The target was YjhB, a NUDIX-family ADP-ribose pyrophosphatase from Actinomycetes, possibly represented here by a single domain. The site spanned neighbouring strands, their adjoining loops and part of a helix. The binder was a 124-residue nanobody.

Target sequence: MSTRANPTVDVCVLLTREDGRVLLGQRTGTGFADGQFGIPGGHLEEGESVAQGAARELKEEVGVFIDPADLECAHVAHHRNDQGQTRIGFFFTTTRWQGTPTNMEPDLCSGLSWVNPADLSTNTIPYIATIIDRIRSGEVFSVHGWDGAH

Starting nanobody sequence: QVQLVESVGGLVQPGDSLRLSCAASGPASSFKGAAWFRQVPGKEREFVSHINLFGVTKYADSVEGRFTISRDSAKRTVYLQMNTLAPEDTAAYYCAASISAAFLSTLESDFASWGQGTLVTVSS

All structures and outcomes reflect what a predictive model made of the interface, and none was measured in a laboratory. Numbering is sequential along each chain and follows no antibody scheme.

Initially, the nanobody's CDR2 lay against target Thr16, Glu18, Pro117, Ile135 and Arg136. CDR3 hydrogen-bonded to target Glu72, CDR1 reached target Thr95 and Arg96, and framework Arg76 formed a salt bridge with target Glu18. Each mutant was built from and compared with the parent sequence, meaning the best design up to that point.

Ala28→Pro, in CDR1, gave a better predicted binder and became the parent sequence. Both residues only grazed target Glu18, but the neighbouring Ser29 gained a backbone hydrogen bond to Glu18 and lost its bond to target Arg96. Proline restricts the backbone and may have settled the loop in this arrangement.

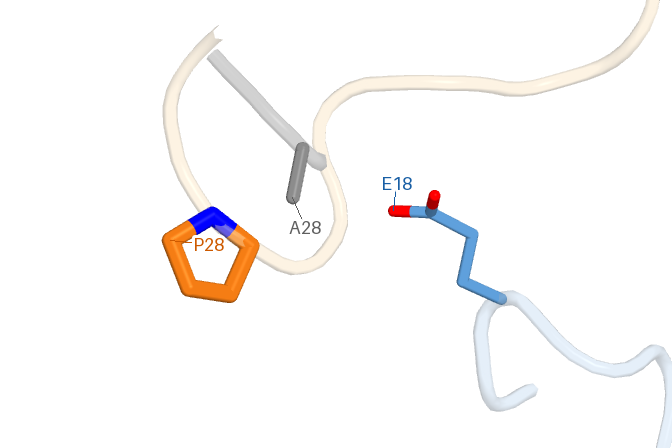
Ala28→Pro beside target Glu18, with the old side chain in gray, the new one in orange and target residues in blue. Each close-up shows one of several predicted models, with close polar atoms joined by dashes; the description keeps to bonds found in a majority of the models.

The CDR2 mutant Phe54→Asp was a far poorer predicted binder. Phenylalanine had packed against target Thr16, Pro117, Ile135 and Arg136, whereas the mutant could not be placed with confidence. A short, charged side chain probably suited this largely nonpolar surface badly, despite the nearby arginine.

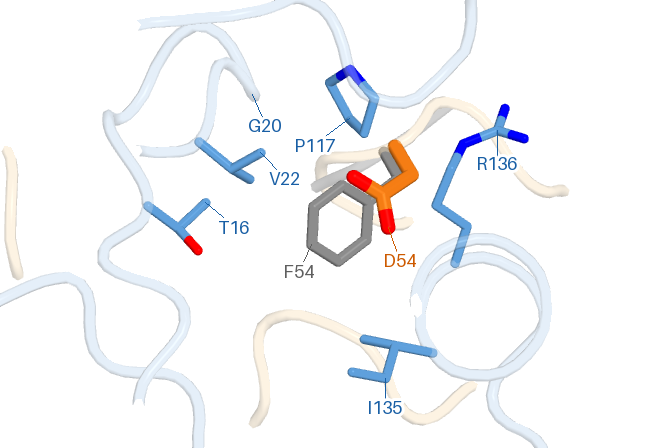
Phe54→Asp laid onto the parent's pose, with target Thr16, Pro117, Ile135 and Arg136.

Phe54→Tyr + Ser100→Met also produced a far poorer predicted binder. No reliable pose emerged. Tyrosine retained the aromatic ring, while methionine removed the CDR3 hydroxyl that had hydrogen-bonded to target Glu72. That loss was a plausible cause, but the pair did not isolate it.

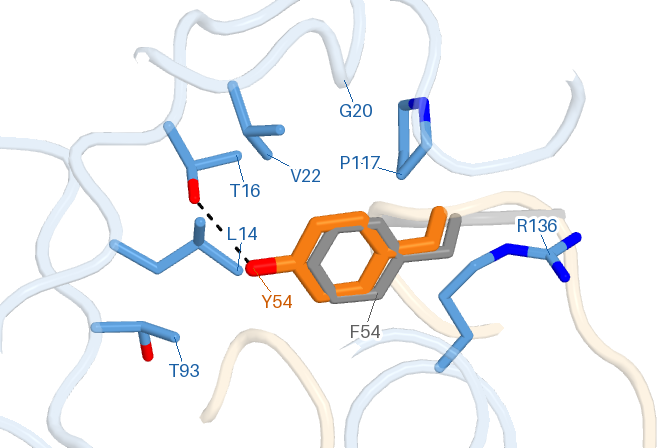
Phe54→Tyr among target Leu14, Thr16, Val22, Thr93, Pro117 and Arg136.

With Phe54→Glu, the nanobody was a far poorer predicted binder and its placement was uncertain. Glutamate reaches farther than aspartate, but it presumably posed the same problem, putting a charge where the ring had covered target Pro117 and Ile135.

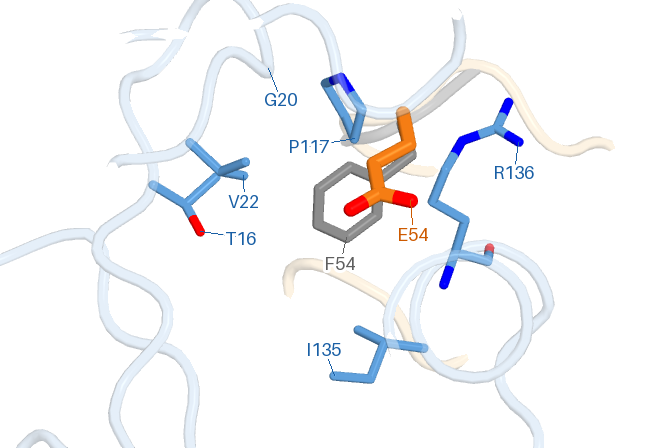
Phe54→Glu superposed on the parent's pose, near target Thr16, Pro117, Ile135 and Arg136.

Phe31→Leu, in CDR1, yielded a poorer predicted binder. The ring had rested on target Glu18, which leucine hardly reached, and the hydrogen bonds from nanobody Ser29 and Arg71 to Glu18 disappeared. The larger side chain may have helped organize the binder around this target loop.

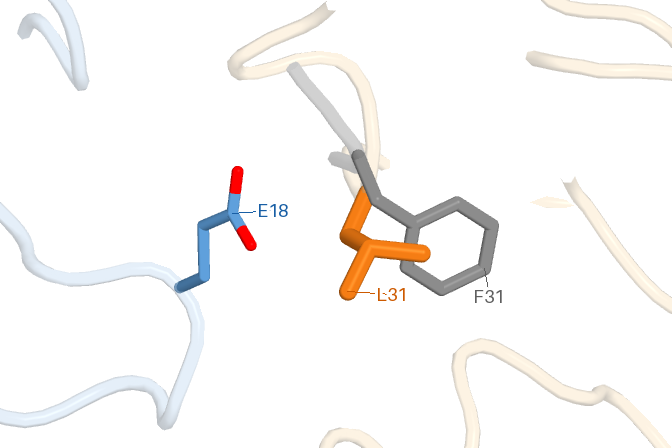
Phe31→Leu next to target Glu18.

The double mutant Phe31→Gly + Phe54→Ser was a far poorer predicted binder. It had no dependable pose, having shed both the ring against target Glu18 and the ring against target Ile135 and its neighbours. Such small replacements offered little packing surface, although their separate costs were unknown.

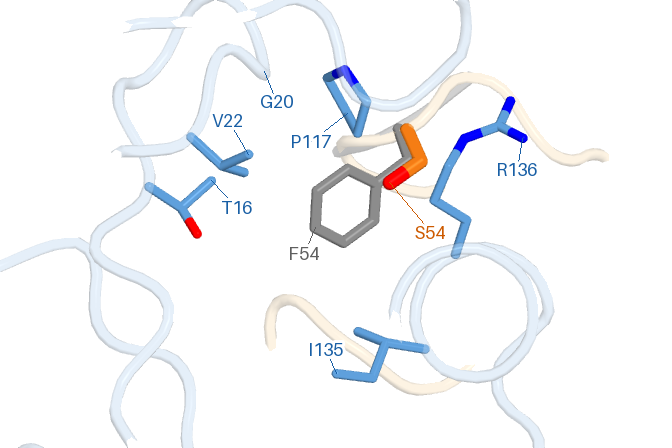
Phe54→Ser laid onto the parent's pose, with target Thr16, Val22, Pro117 and Ile135.

In CDR3, Ser100→Asn + Phe103→Gln made a far poorer predicted binder. Serine had bonded to target Glu72 and phenylalanine had packed on target Val140, but the mutant's position was unresolved. Asparagine may have mismatched the hydrogen-bond geometry, or glutamine may have been too polar for the valine.

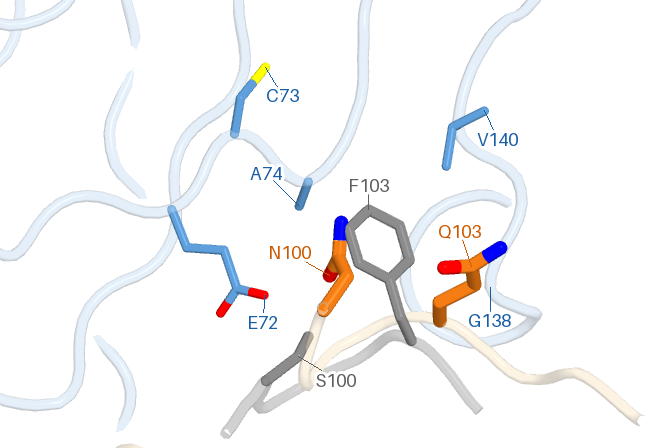
Ser100→Asn + Phe103→Gln near target Glu72, Ala74, Gly138 and Val140.

A far poorer predicted binder likewise resulted from Leu53→Ala + Ala101→Pro. The mutant lacked a credible pose. Alanine shortened a CDR2 side chain that had packed on target Thr16 and Glu18, and proline lacks the amide hydrogen that position 101 would need for its backbone bond to target Glu72. Either change could have been responsible.

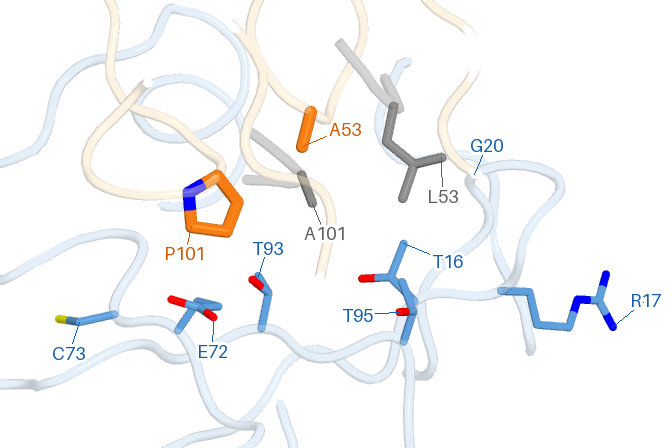
Leu53→Ala + Ala101→Pro with target Thr16, Arg17, Glu72, Thr93 and Thr95.

Leu53→Arg was a far poorer predicted binder. Although leucine's packing partners included the acidic target Glu18, a positive charge here gave no trustworthy pose. The space beside target Thr16 appeared to suit a compact hydrophobic group more than a long, charged one.

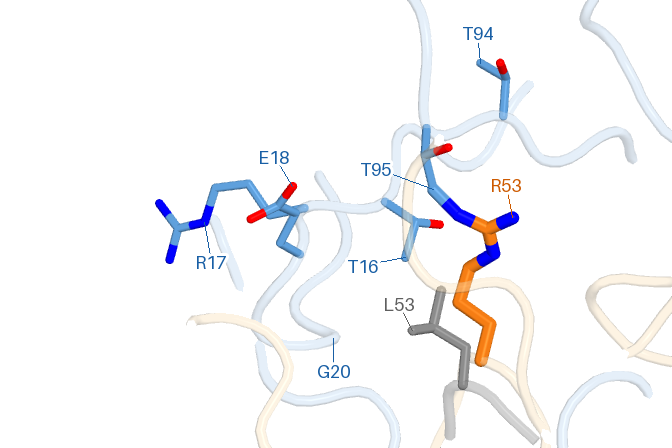
Leu53→Arg beside target Thr16, Arg17, Glu18 and Thr95.

Leu53→Ile gave a better predicted binder and was carried forward. Isoleucine kept the packing on target Thr16 and Glu18, while the adjacent Phe54 extended its contacts to target Gly20 and Val22. Branching closer to the backbone may have subtly repositioned the neighbouring ring.

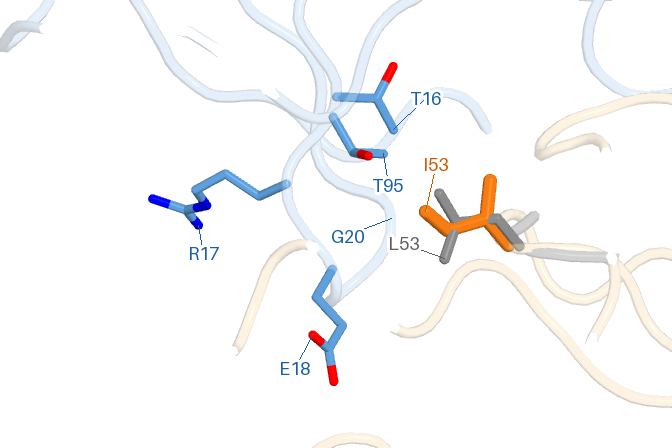
Leu53→Ile beside target Thr16, Arg17, Glu18 and Gly20.

Phe54→Met + Phe103→Leu led to a poorer predicted binder. Methionine retained only target Thr16 and Ile135 from the ring's broad footprint. Leucine made no consistent contact, whereas Phe103 had lain on target Glu72, Ala74, Gly138 and Val140. Nanobody Asn52 also lost its bond to the backbone of target Arg136, and Ser73 and Ala102 lost packing. Hydrophobicity alone seemed insufficient at one or both positions.

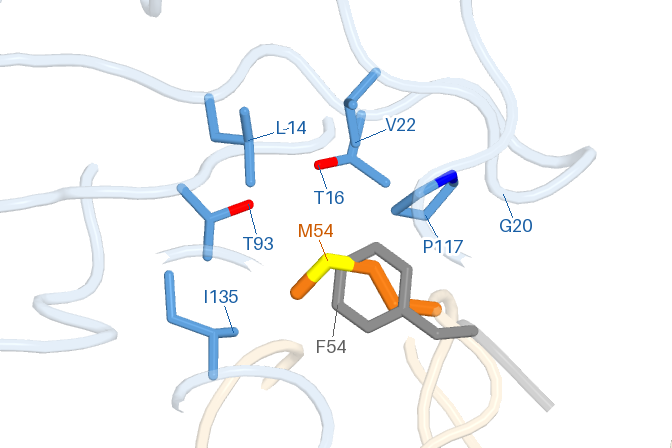
Phe54→Met among target Thr16, Val22, Pro117 and Ile135.

Phe31→Tyr was a comparable predicted binder, so the parent sequence was retained. Tyrosine packed on target Glu18, which Phe31 only brushed in this parent, and framework Arg71 gained a salt bridge to it. Meanwhile, Phe54 lost contact with target Gly20 and Val22, and these changes may have cancelled out.

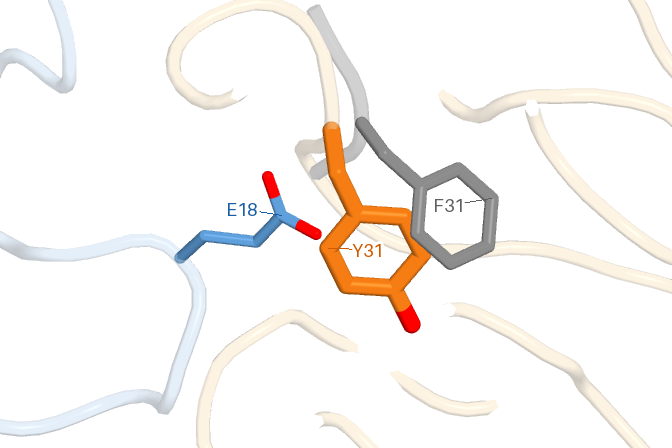
Phe31→Tyr next to target Glu18.

The CDR3 mutation Ala101→Ile produced a better predicted binder and entered the parent sequence. The backbone hydrogen bond to target Glu72 persisted, and the larger side chain added packing on target Thr93, Thr94 and Thr95. Threonines carry methyl groups as well as hydroxyls, so isoleucine probably covered nonpolar surface beyond alanine's reach.

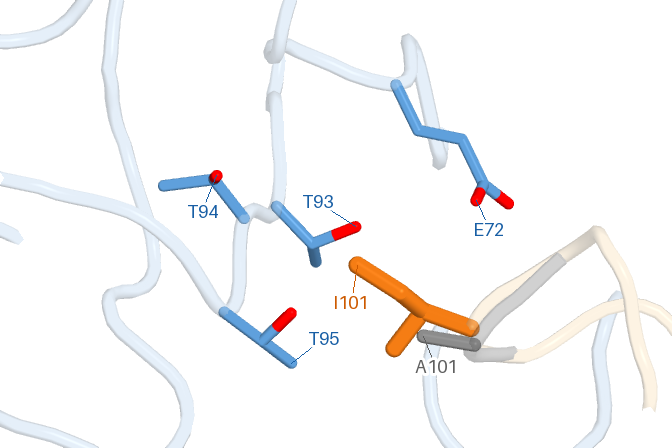
Ala101→Ile with target Glu72, Thr93, Thr94 and Thr95.

Phe54→His made the nanobody a far poorer predicted binder. No well-defined pose replaced the packing on target Thr16, Gly20, Pro117, Ile135 and Arg136. Histidine is aromatic, but its ring was likely too small and polar for this patch.

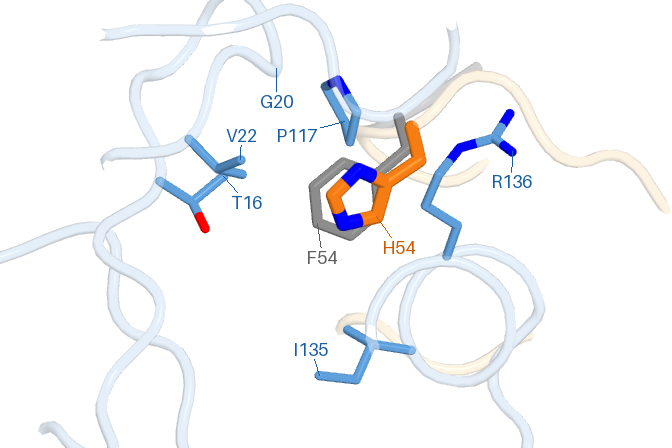
Phe54→His superposed on the parent's pose, near target Thr16, Pro117, Ile135 and Arg136.

Phe103→Asp was a poorer predicted binder. In this parent the ring only skimmed target Glu72 and Gly138, and aspartate made no lasting contact, so lost packing explained little. Repulsion from Glu72 or a change in the shape of CDR3 may have contributed.

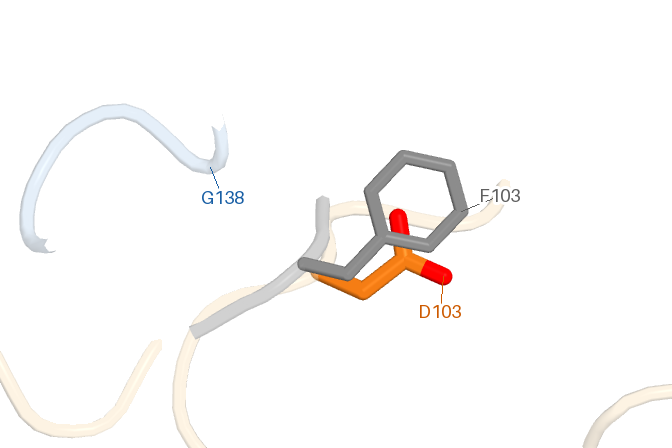
Phe103→Asp near target Gly138.

Phe54→Tyr + Val56→Gly, both in CDR2, gave a better predicted binder and became the parent sequence. Tyrosine kept most of the ring's packing, added target Leu14 and Val22, and hydrogen-bonded to target Thr16 and Thr93, while its backbone bonded to target Arg136. Glycine largely gave up valine's contact with Arg136. In CDR3, Ala102 gained a backbone bond to target Glu72 and Phe103 packed on Glu72 and target Ala74, although nanobody Ser29 left target Thr95.

The tyrosine hydroxyl appeared well matched to the threonines, and glycine may have let the loop adjust, but neither mutation was tested alone. The earlier poor result with Tyr54 could therefore have reflected Met100, the presence of Val56 or other differences in the parent.

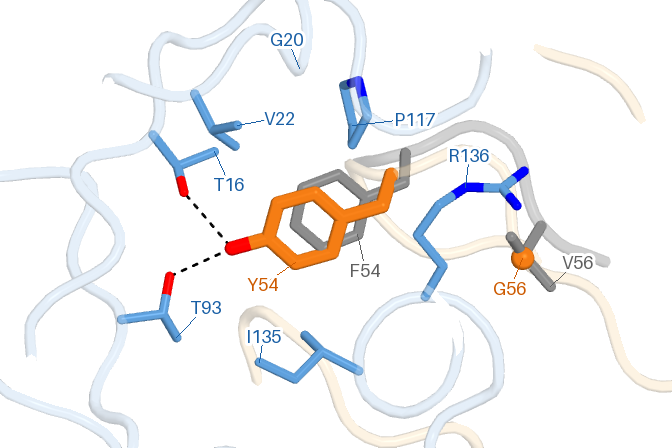
Phe54→Tyr + Val56→Gly with target Thr16, Val22, Thr93, Ile135 and Arg136.

Gly56→Lys + Ile101→Asn resulted in a far poorer predicted binder. Lysine packed on target Arg136 and Ser137 but brought a positive charge close to the arginine. Asparagine preserved the backbone bond to target Glu72, yet traded isoleucine's packing for a hydrogen bond to target Thr93. Tyr54 lost its contacts with target Leu14 and Pro117 and its backbone bond to Arg136. Repulsion and lost packing may both have mattered, outweighing gains at nanobody Ser29 and Ala102.

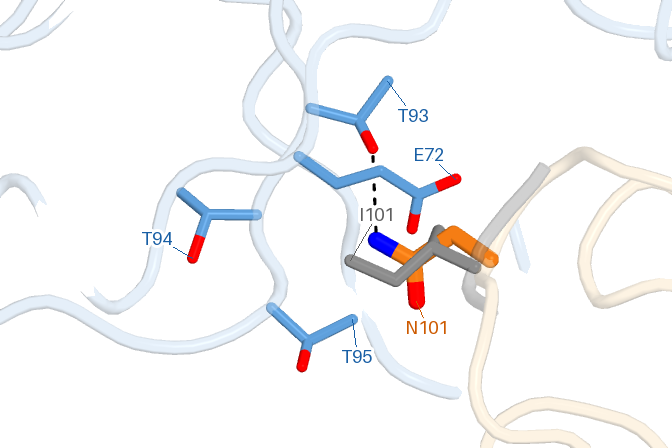
Ile101→Asn with target Glu72, Thr93, Thr94 and Thr95.

The reversion Ile53→Leu was neither a better nor a poorer predicted binder, and the parent sequence stood. Both isomers packed on target Thr16 and Glu18, and only the packing of Ile101 on target Glu72 was lost. Isoleucine's earlier advantage thus seemed to depend on the surrounding sequence.

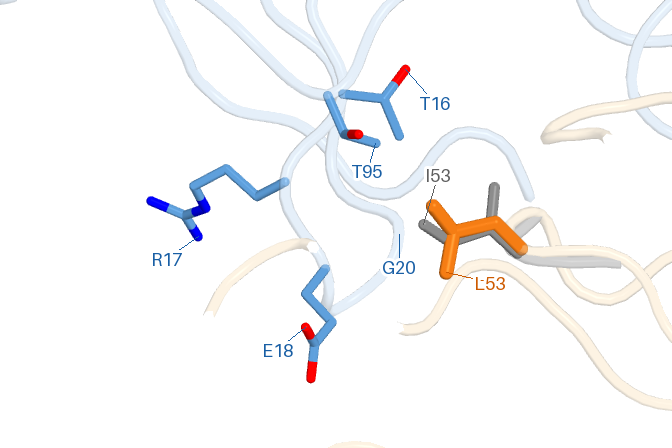
Ile53→Leu beside target Thr16, Arg17, Glu18 and Gly20.

The best design overall carried Ala28→Pro + Leu53→Ile + Phe54→Tyr + Val56→Gly + Ala101→Ile. It was a far better predicted binder than the starting nanobody, with a confidently modelled interface.

Final nanobody sequence: QVQLVESVGGLVQPGDSLRLSCAASGPPSSFKGAAWFRQVPGKEREFVSHINIYGGTKYADSVEGRFTISRDSAKRTVYLQMNTLAPEDTAAYYCAASISIAFLSTLESDFASWGQGTLVTVSS

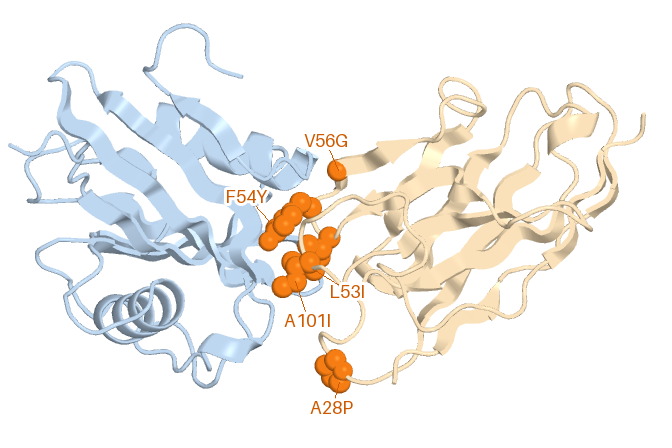
The whole final complex, with the target in pale blue, the nanobody in pale orange and side chains that differ from the start as orange spheres.

Overall, the predictions favored a large aromatic residue at nanobody position 54, against target Leu14, Thr16, Val22, Pro117, Ile135 and Arg136. Tyrosine, accompanied by Gly56, also bonded to target Thr16 and Thr93. Position 53 suited isoleucine or leucine. In CDR3, the favored arrangement had Ser100 and the backbone at 101 and 102 bonding to target Glu72, isoleucine at 101 covering target Thr93 to Thr95, and phenylalanine at 103 over target Ala74 and Val140. Near target Glu18, which was held by nanobody Ser29, Arg71 and Arg76, proline at 28 and an aromatic ring at 31 were preferred.

The predictions disfavored acidic residues or histidine at 54, arginine at 53, leucine at 31 and aspartate at 103. Replacing Ser100, putting proline or asparagine at 101, and placing lysine at 56 beside target Arg136 also appeared unfavorable, although these were seen only in double mutants.